# Mutating a nanobody against a BON domain-containing protein

The target, a BON domain-containing protein from Caldilineaceae bacterium: MVKVSNNAAEKMVAWRVRDAMARHPSLNSASARIDVRTERNEAGQLVVVLHGWTLDEQLHRLAFRLAMNATACPVQIKLATADKPETKQRRKQKSDAAHI

The starting nanobody binder, numbered sequentially along the chain: EVQLAESGGGLVEPGGSLRLSCAASGRTSSISAMGWGRQAPGKQRELVATINRNGYTNYVDSVKGRFTISRDNAKNTVYLQMNSLKPEDTAVYYCNALHVVSEYEQAYSWGQGTQVTVSS

Folding the sequences together gives this model.
Amino acid sequence: MVKVSNNAAEKMVAWRVRDAMARHPSLNSASARIDVRTERNEAGQLVVVLHGWTLDEQLHRLAFRLAMNATACPVQIKLATADKPETKQRRKQKSDAAHI
Amino acid sequence: EVQLAESGGGLVEPGGSLRLSCAASGRTSSISAMGWGRQAPGKQRELVATINRNGYTNYVDSVKGRFTISRDNAKNTVYLQMNSLKPEDTAVYYCNALHVVSEYEQAYSWGQGTQVTVSS
Repeated sequence: MVKVSNNAAEKMVAWRVRDAMARHPSLNSASARIDVRTERNEAGQLVVVLHGWTLDEQLHRLAFRLAMNATACPVQIKLATADKPETKQRRKQKSDAAHI
Repeated sequence: EVQLAESGGGLVEPGGSLRLSCAASGRTSSISAMGWGRQAPGKQRELVATINRNGYTNYVDSVKGRFTISRDNAKNTVYLQMNSLKPEDTAVYYCNALHVVSEYEQAYSWGQGTQVTVSS
């Protein structure tokens, strides 16, 4: 009997999520580098894990939503904010410190 | 909070069929996917089938080609059509819902379960 291997099914899940990321204009080489992996949790359940970075947390939320829309598997975010976390904190502080 | 109401379990002979239903109510806007798990006596609960809002599915290998999950989005209801049932399919079947619980965290909620028994 020929059957689809777990590796083939895992690759299909990862491919669909990668495709969703690649098609979205806000996720490009200037704003993100996302590595889509599949892992098994302690119960043996397939989980989609997003590794890498995006410029800010709005892009984390976008990546999460795109992944949820492209798979029935649970999605886990292991994304960093870009190499400049001070920039993100500074934006929040500067906007709060703006005039009235 | 989501409430999950399962139905459709029962006793069936090997080779038979059953159709499970699960209706979600309450705070269903946080649900990203719904599905079914099962737990046989003395074994760990395993996911069997899931379906997301856009119709993407995932199945455990042991049921592929025999079980089909489907969703009625208007009713927040999922169905599991179980064909060619085998004694090893005997378990309590639990409906589940995969919720967004924070900006990028998900967790399952589970129903009370419905017994499926496949025996000659």

Every structure and every effect on binding described here comes from computation, not experiment.

## Around the target's M68 to P74 stretch

Step 1 mutates the starting binder from Y to L at position 56 and L to F at position 98. Y56, in CDR2, rests against target R16, N69 and A70, while L98, in CDR3, lies on target P74. The claim is that this variant is predicted to bind better than the template, meaning the best design so far. Agree or disagree?

Disagree: it is predicted to bind far worse, with no reliable bound structure. Losing a broad ring at 56 or adding one at 98 could spoil the fit.

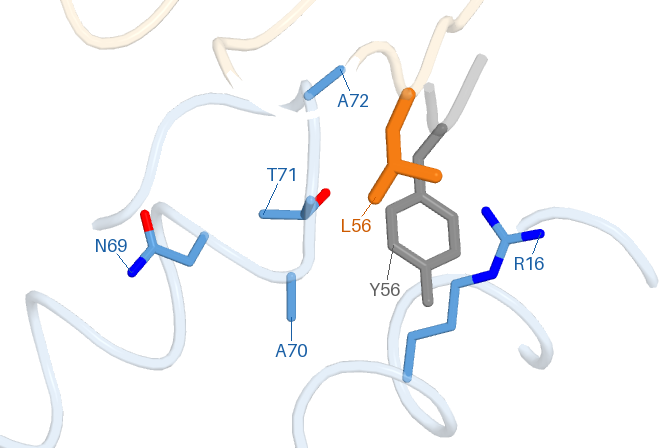
Y to L at position 56 near target R16, N69 and A70, with the old side chain gray, the new one orange and target residues blue. Here and below, any dashes link polar atoms that lie close in one sampled model; only those that persist from model to model count as bonds in the text.

Step 2 changes S to Q at position 32 in CDR1, where serine only grazes target M68. How is the predicted favourability of binding affected?

It goes up, and this variant becomes the template. Q32 packs against M68 and hydrogen-bonds to the backbone of target M68, T71 and C73. Its longer side chain probably brings an amide to groups that serine cannot reach.

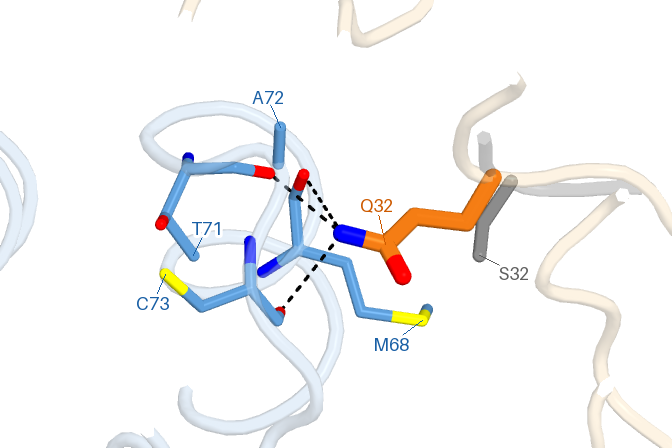
S to Q at position 32, with target M68, T71, A72 and C73.

## CDR3 and the target's helix and strands

Step 3 makes three CDR3 mutations: Y to F at position 104, E to P at position 105 and Y to L at position 108. Y104 packs against target H60, R61, F64 and I77 and hydrogen-bonds to the backbone of E57 and R61. Binder E105 has no lasting contact, and Y108 lies on target Q45 and P74. Does predicted binding go down?

Yes, sharply, and the model cannot place the binder with confidence. Proline may distort CDR3, but none of the mutations is tested alone.

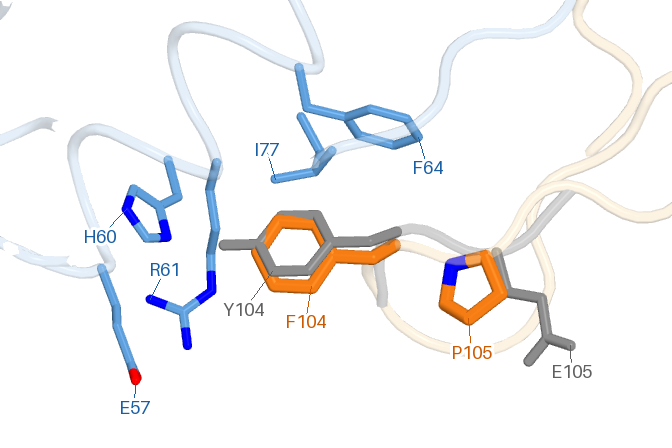
Y to F at position 104 and E to P at position 105, with target E57, H60, R61, F64 and I77.

Step 4 changes E to Y at position 103, Y to E at position 104 and Y to L at position 108. Binder E103 forms a salt bridge with target R61, though it also sits near the like-charged E57. Both tyrosines make the contacts just described. Would you agree that the variant is a better predicted binder?

You should not: it fares far worse, and its placement is uncertain. It removes the salt bridge's acid and puts a charge where a ring met hydrophobic side chains, both plausible costs.

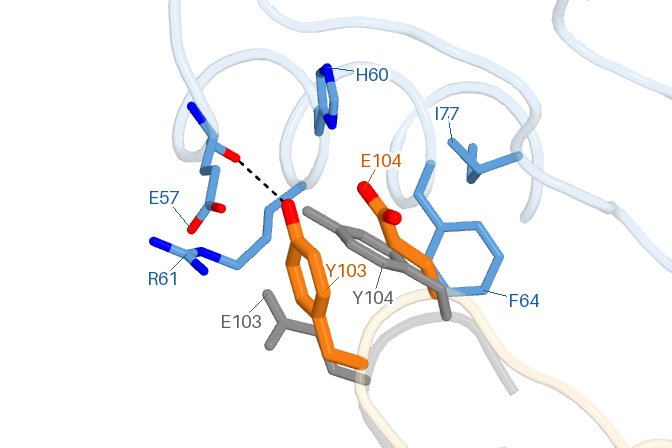
E to Y at position 103 and Y to E at position 104, with target E57, R61, F64 and I77.

Step 5 pairs N to S at position 58 with Y to F at position 108. N58, in CDR2, brushes target V13 and C73, and Y108 covers target Q45 and P74. What happens to the computed favourability of binding?

It drops steeply, leaving no dependable complex. The template's contacts do not explain so large a loss from such modest mutations.

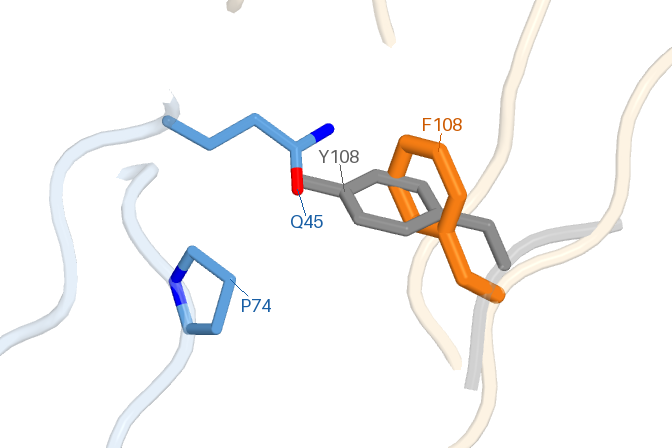
Y to F at position 108, overlaid on the template's pose beside target Q45 and P74.

Step 6 changes only L to E at position 98, the residue resting on target P74. Is binding expected to weaken?

Yes, greatly, and no convincing binding mode emerges. Covering a proline ring suits a hydrocarbon side chain, whereas glutamate would probably shed water without finding a charged partner.

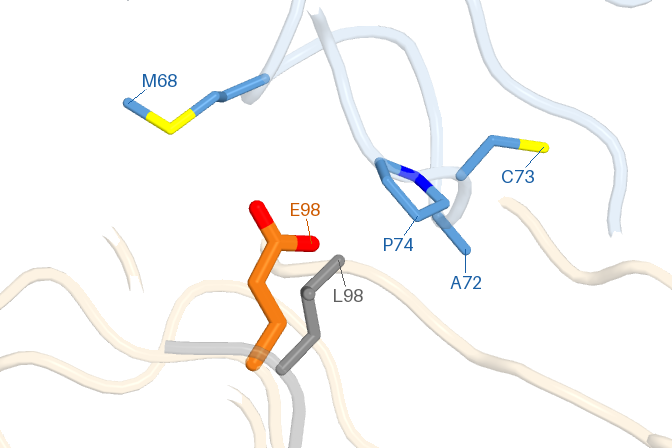
L to E at position 98, overlaid on the template's pose near target A72, C73 and P74.

Step 7 combines L to I at position 98, Y to H at position 104 and Y to R at position 108. L98 and Y108 share target P74, while Y104 fills the patch around target F64 and I77. Suppose someone claims that predicted binding improves. Do you agree?

The model disagrees: binding is far worse and the pose unreliable. Isoleucine branches closer to the backbone than leucine, and histidine is smaller and more polar than tyrosine, but the individual effects are unresolved.

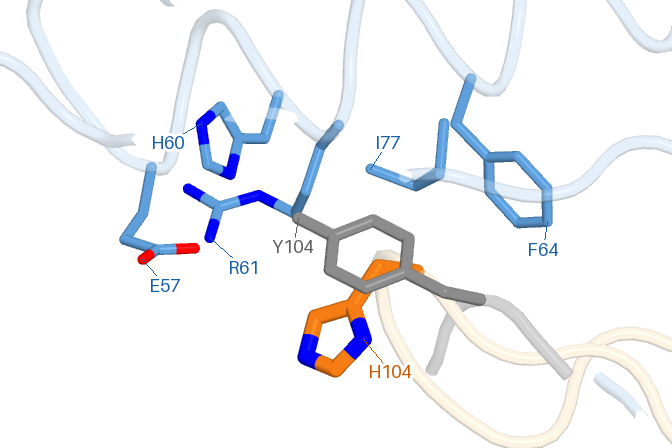
Y to H at position 104, with target H60, R61, F64 and I77.

## CDR2 and the surrounding contacts

Step 8 changes N to D at position 54, N to F at position 58 and L to Y at position 98. Binder N54 hydrogen-bonds to the backbone of target N69, N58 skims target V13 and C73, and L98 meets target P74. How does the modelled favourability of binding respond?

It falls a long way, with no trustworthy pose. Aspartate lacks asparagine's hydrogen-bond donor, and tyrosine may be too bulky at 98. This says little about F58 itself.

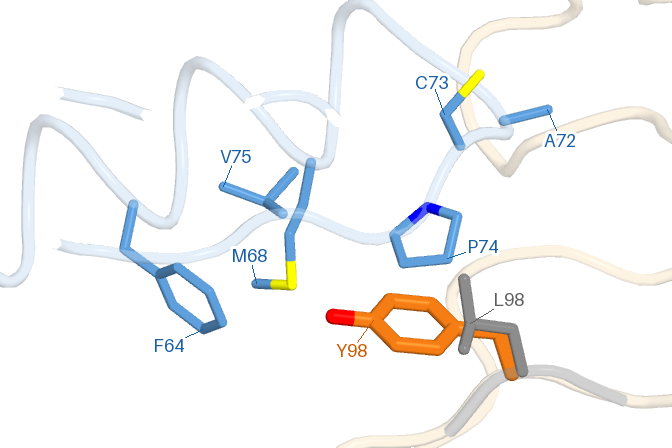
L to Y at position 98, overlaid on the template's pose near target M68, C73, P74 and V75.

Step 9 changes N to D at position 52 in CDR2. N52 hydrogen-bonds to the backbone of target M68, N69 and T71 and packs against T71 and A72. Does predicted binding decline?

Yes, heavily, and the binder finds no secure position. The two side chains are almost the same shape, which points to chemistry: asparagine can donate hydrogen bonds to backbone carbonyls, while aspartate would face them with a negative charge.

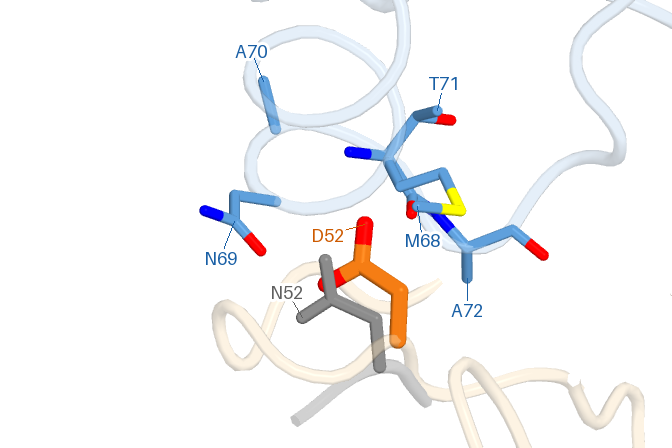
N to D at position 52, overlaid on the template's pose beside target M68, N69, T71 and A72.

Step 10 makes A to V at position 33 and Y to D at position 104. A33, in CDR1, sits against target A72, and Y104 spans target H60, R61, F64 and I77. The claim is a gain in predicted binding. Agree or disagree?

Disagree: it is far worse, and the complex is poorly defined. Valine may crowd A72, and a short, charged aspartate is unlikely to replace a ring's packing.

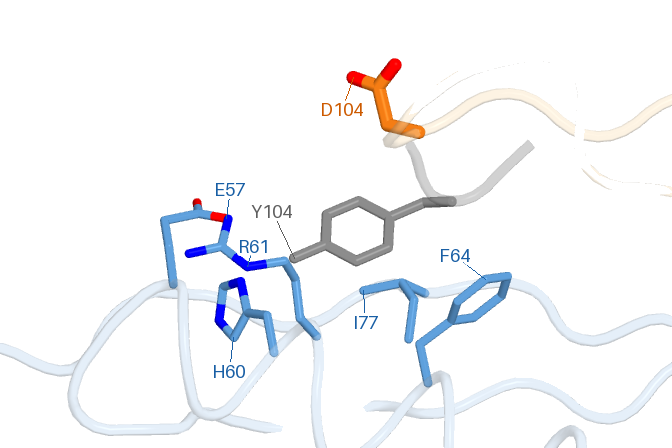
Y to D at position 104, overlaid on the template's pose near target H60, R61, F64 and I77.

Step 11 makes N to Y at position 58 and Y to F at position 104. N58 hardly reaches target V13 and C73, whereas Y104 has both its packing and its hydrogen bonds to the backbone of target E57 and R61. Which way does the predicted favourability of binding move?

It rises, and both mutations join the template. Y58 packs against target A9, V13, L46 and C73 and hydrogen-bonds to R40. F104 keeps the packing without the hydrogen bonds, and binder Q32 loses its bonds to target T71 and C73. The new contacts at 58 plausibly drive the gain, though neither mutation is isolated. Evidently F104, also present in step 3, can be tolerated.

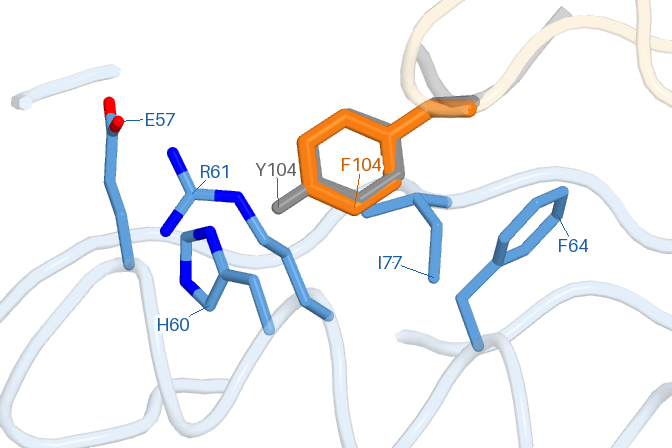
Y to F at position 104, with target E57, H60, R61, F64 and I77.

Step 12 changes N to K at position 52, where the amide bonds to the backbone of target M68, N69 and T71. Does this lower predicted binding?

Yes, by a wide margin, and no pose is credible. Lysine can donate hydrogen bonds, but it is probably too long for the space that asparagine fits.

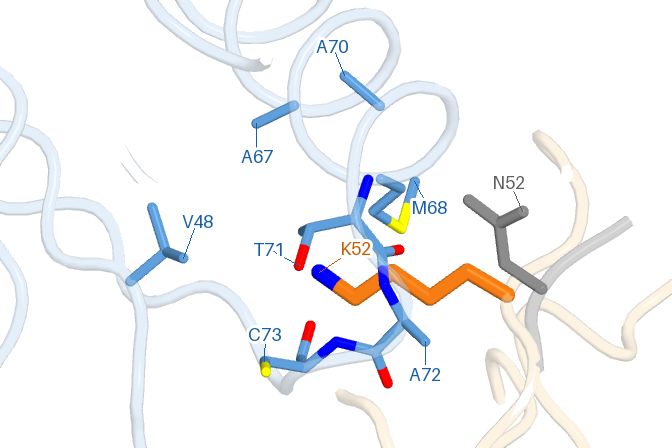
N to K at position 52, overlaid on the template's pose near target A67, M68, T71 and C73.

## Across the three binding loops

Step 13 changes T to V at position 28, a CDR1 residue with no persistent target contact. Would you accept the claim that predicted binding improves?

No, it is about equal, and the template stays. V28 makes no lasting contact either, which probably explains why trading a hydroxyl for a methyl matters so little.

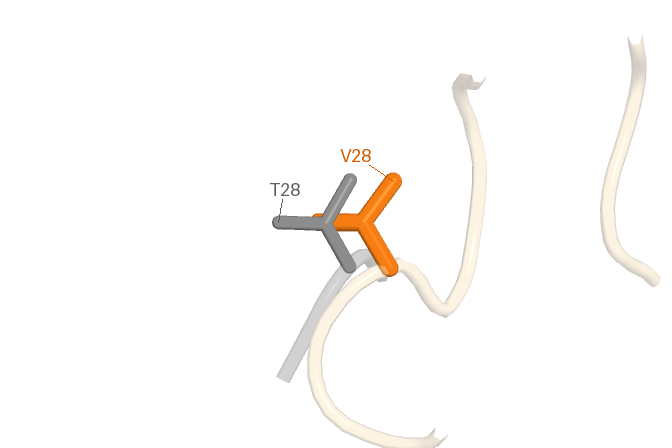
T to V at position 28, with no target residue close enough to draw.

Step 14 combines Q to M at position 32, T to A at position 57 and L to V at position 98. Binder Q32 leans on target M68, T57 in CDR2 grazes target R16 and A72, and L98 covers target P74. What becomes of the computed favourability of binding?

It decreases greatly. M32 and V98 still meet M68 and P74, but A57 loses touch and binder Y58 loses its hydrogen bond to target R40. These small differences do not fully explain the drop.

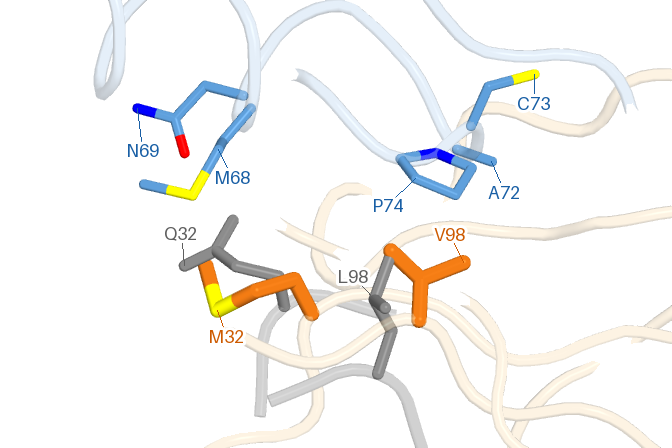
L to V at position 98 and Q to M at position 32, with target M68, C73 and P74.

Step 15 changes N to I at position 52, which packs against target T71 and A72 and bonds to the nearby backbone. Does expected binding go down?

Yes, markedly, with no settled binding mode. Isoleucine offers packing but no side-chain hydrogen bonds. Taken with aspartate and lysine, this suggests that the site needs a compact, neutral donor.

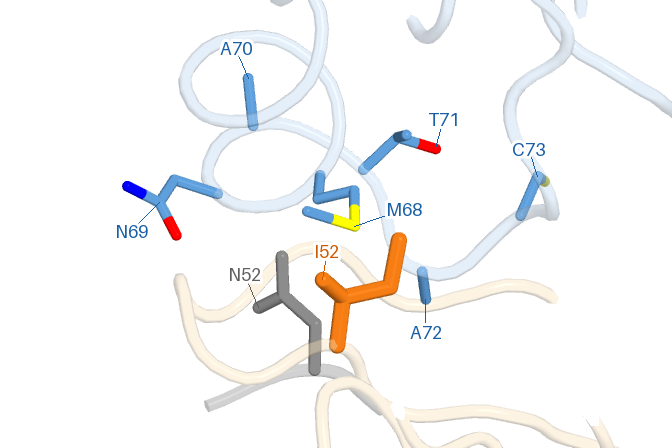
N to I at position 52, overlaid on the template's pose beside target M68, N69, T71 and A72.

Step 16 mutates CDR3 with H to R at position 99, E to Q at position 105 and Y to R at position 108. H99 has no regular contact, E105 brushes target F64, and Y108 packs on target Q45 and P74, now with a hydrogen bond to Q45. The claim is that the variant is predicted to bind better. Agree or disagree?

Agree, and all three mutations enter the template. R99 has no steady partner, Q105 still brushes F64, and R108 only skims Q45 and P74. Elsewhere, binder Q32 regains its bonds to the target's T71 and C73 backbone, and framework D61 packs on target N6. The mutated residues' contacts do not explain the gain, which might reflect CDR3's shape or more positive charge. R108 is therefore unlikely to account by itself for step 7.

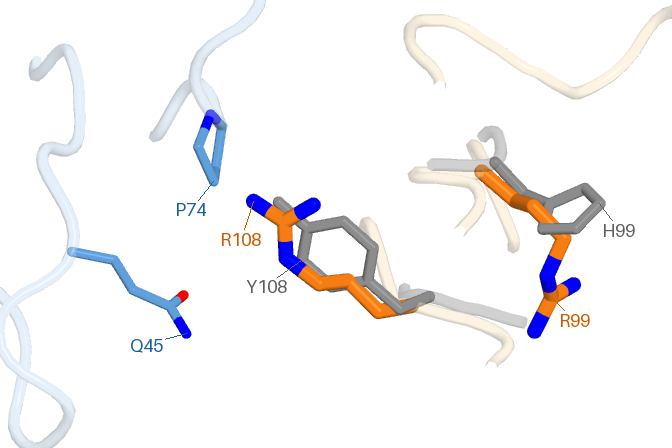
Y to R at position 108 and H to R at position 99, with target Q45 and P74.

Step 17 makes Y to I at position 58 and L to W at position 98. Y58 lies against target V13, L46 and C73 and bonds to R40, while L98 sits on target P74. How is the modelled favourability of binding affected?

It goes down substantially. I58 keeps only L46. W98 still meets P74, but binder Q32 loses its backbone bonds and A33 leaves target A72. Isoleucine probably underfills its site, and tryptophan may push CDR1 away.

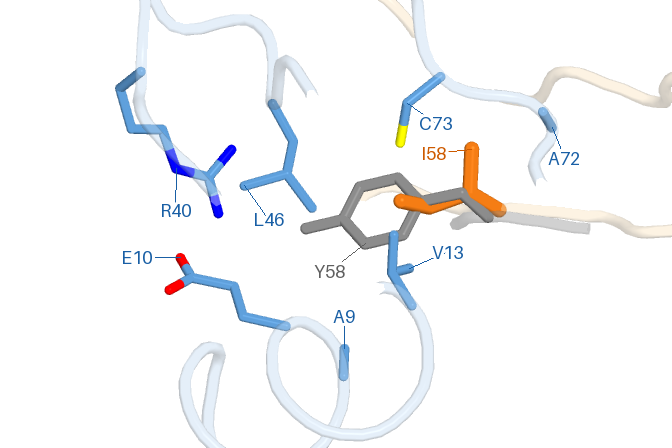
Y to I at position 58, with target V13, R40, L46 and C73.

Step 18 pairs N to S at position 52 with Y to K at position 58. N52 holds the backbone of target M68, N69 and T71, and Y58 spans target V13, L46, C73 and R40. Does predicted binding fall?

Yes, severely, and the binder shifts. S52 retains only packing on T71, and K58 has no stable contact. Serine is probably too short, while lysine lacks a ring and may be repelled by R40.

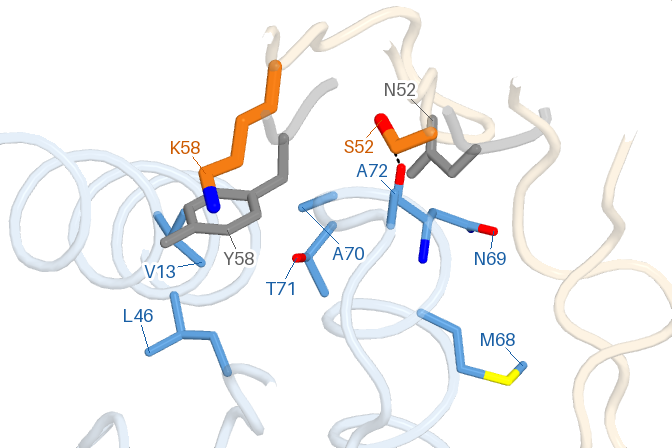
N to S at position 52 and Y to K at position 58, with target V13, L46, M68, N69 and T71.

## What the target wants from a binder

The best design comes from step 16 and carries Q32, Y58, R99, F104, Q105 and R108. It is predicted to bind far better than the start, with a confidently modelled interface.

Its sequence: EVQLAESGGGLVEPGGSLRLSCAASGRTSSIQAMGWGRQAPGKQRELVATINRNGYTYYVDSVKGRFTISRDNAKNTVYLQMNSLKPEDTAVYYCNALRVVSEFQQARSWGQGTQVTVSS

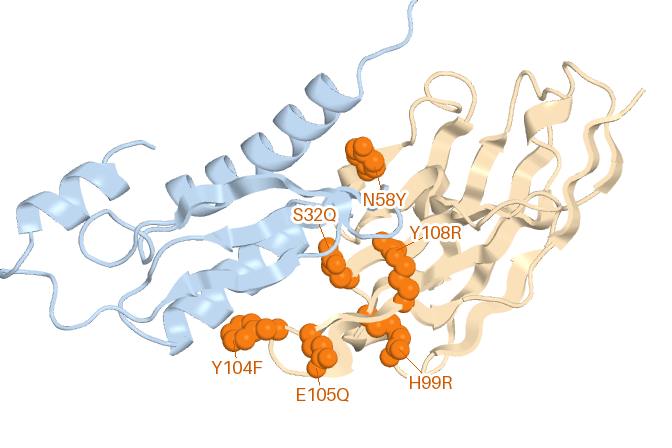
The final complex, with the target pale blue, the binder pale orange and side chains that differ from the start as orange spheres.

The predictions favor neutral amides facing the target's backbone from M68 to C73. Single mutations support binder Q32 and N52, and N54 makes a similar contact. They also favor rings on the flanking surfaces: binder Y58 against target V13, L46 and C73 with a hydrogen bond to R40, F104 against H60, R61, F64 and I77, and Y56 against R16, N69 and A70. Binder L98 covers target P74, A33 fits against A72, and E103 pairs with R61.

The predictions argue most clearly against a charged or purely hydrophobic residue at binder position 52 and an acid at 98. Every other replacement of L98 also fares badly, as do E, D and H at 104 and S, I and K at 58, but only in company with other mutations, so those warnings are less certain. Positions 28, 99, 105 and 108 appear to leave some room for change.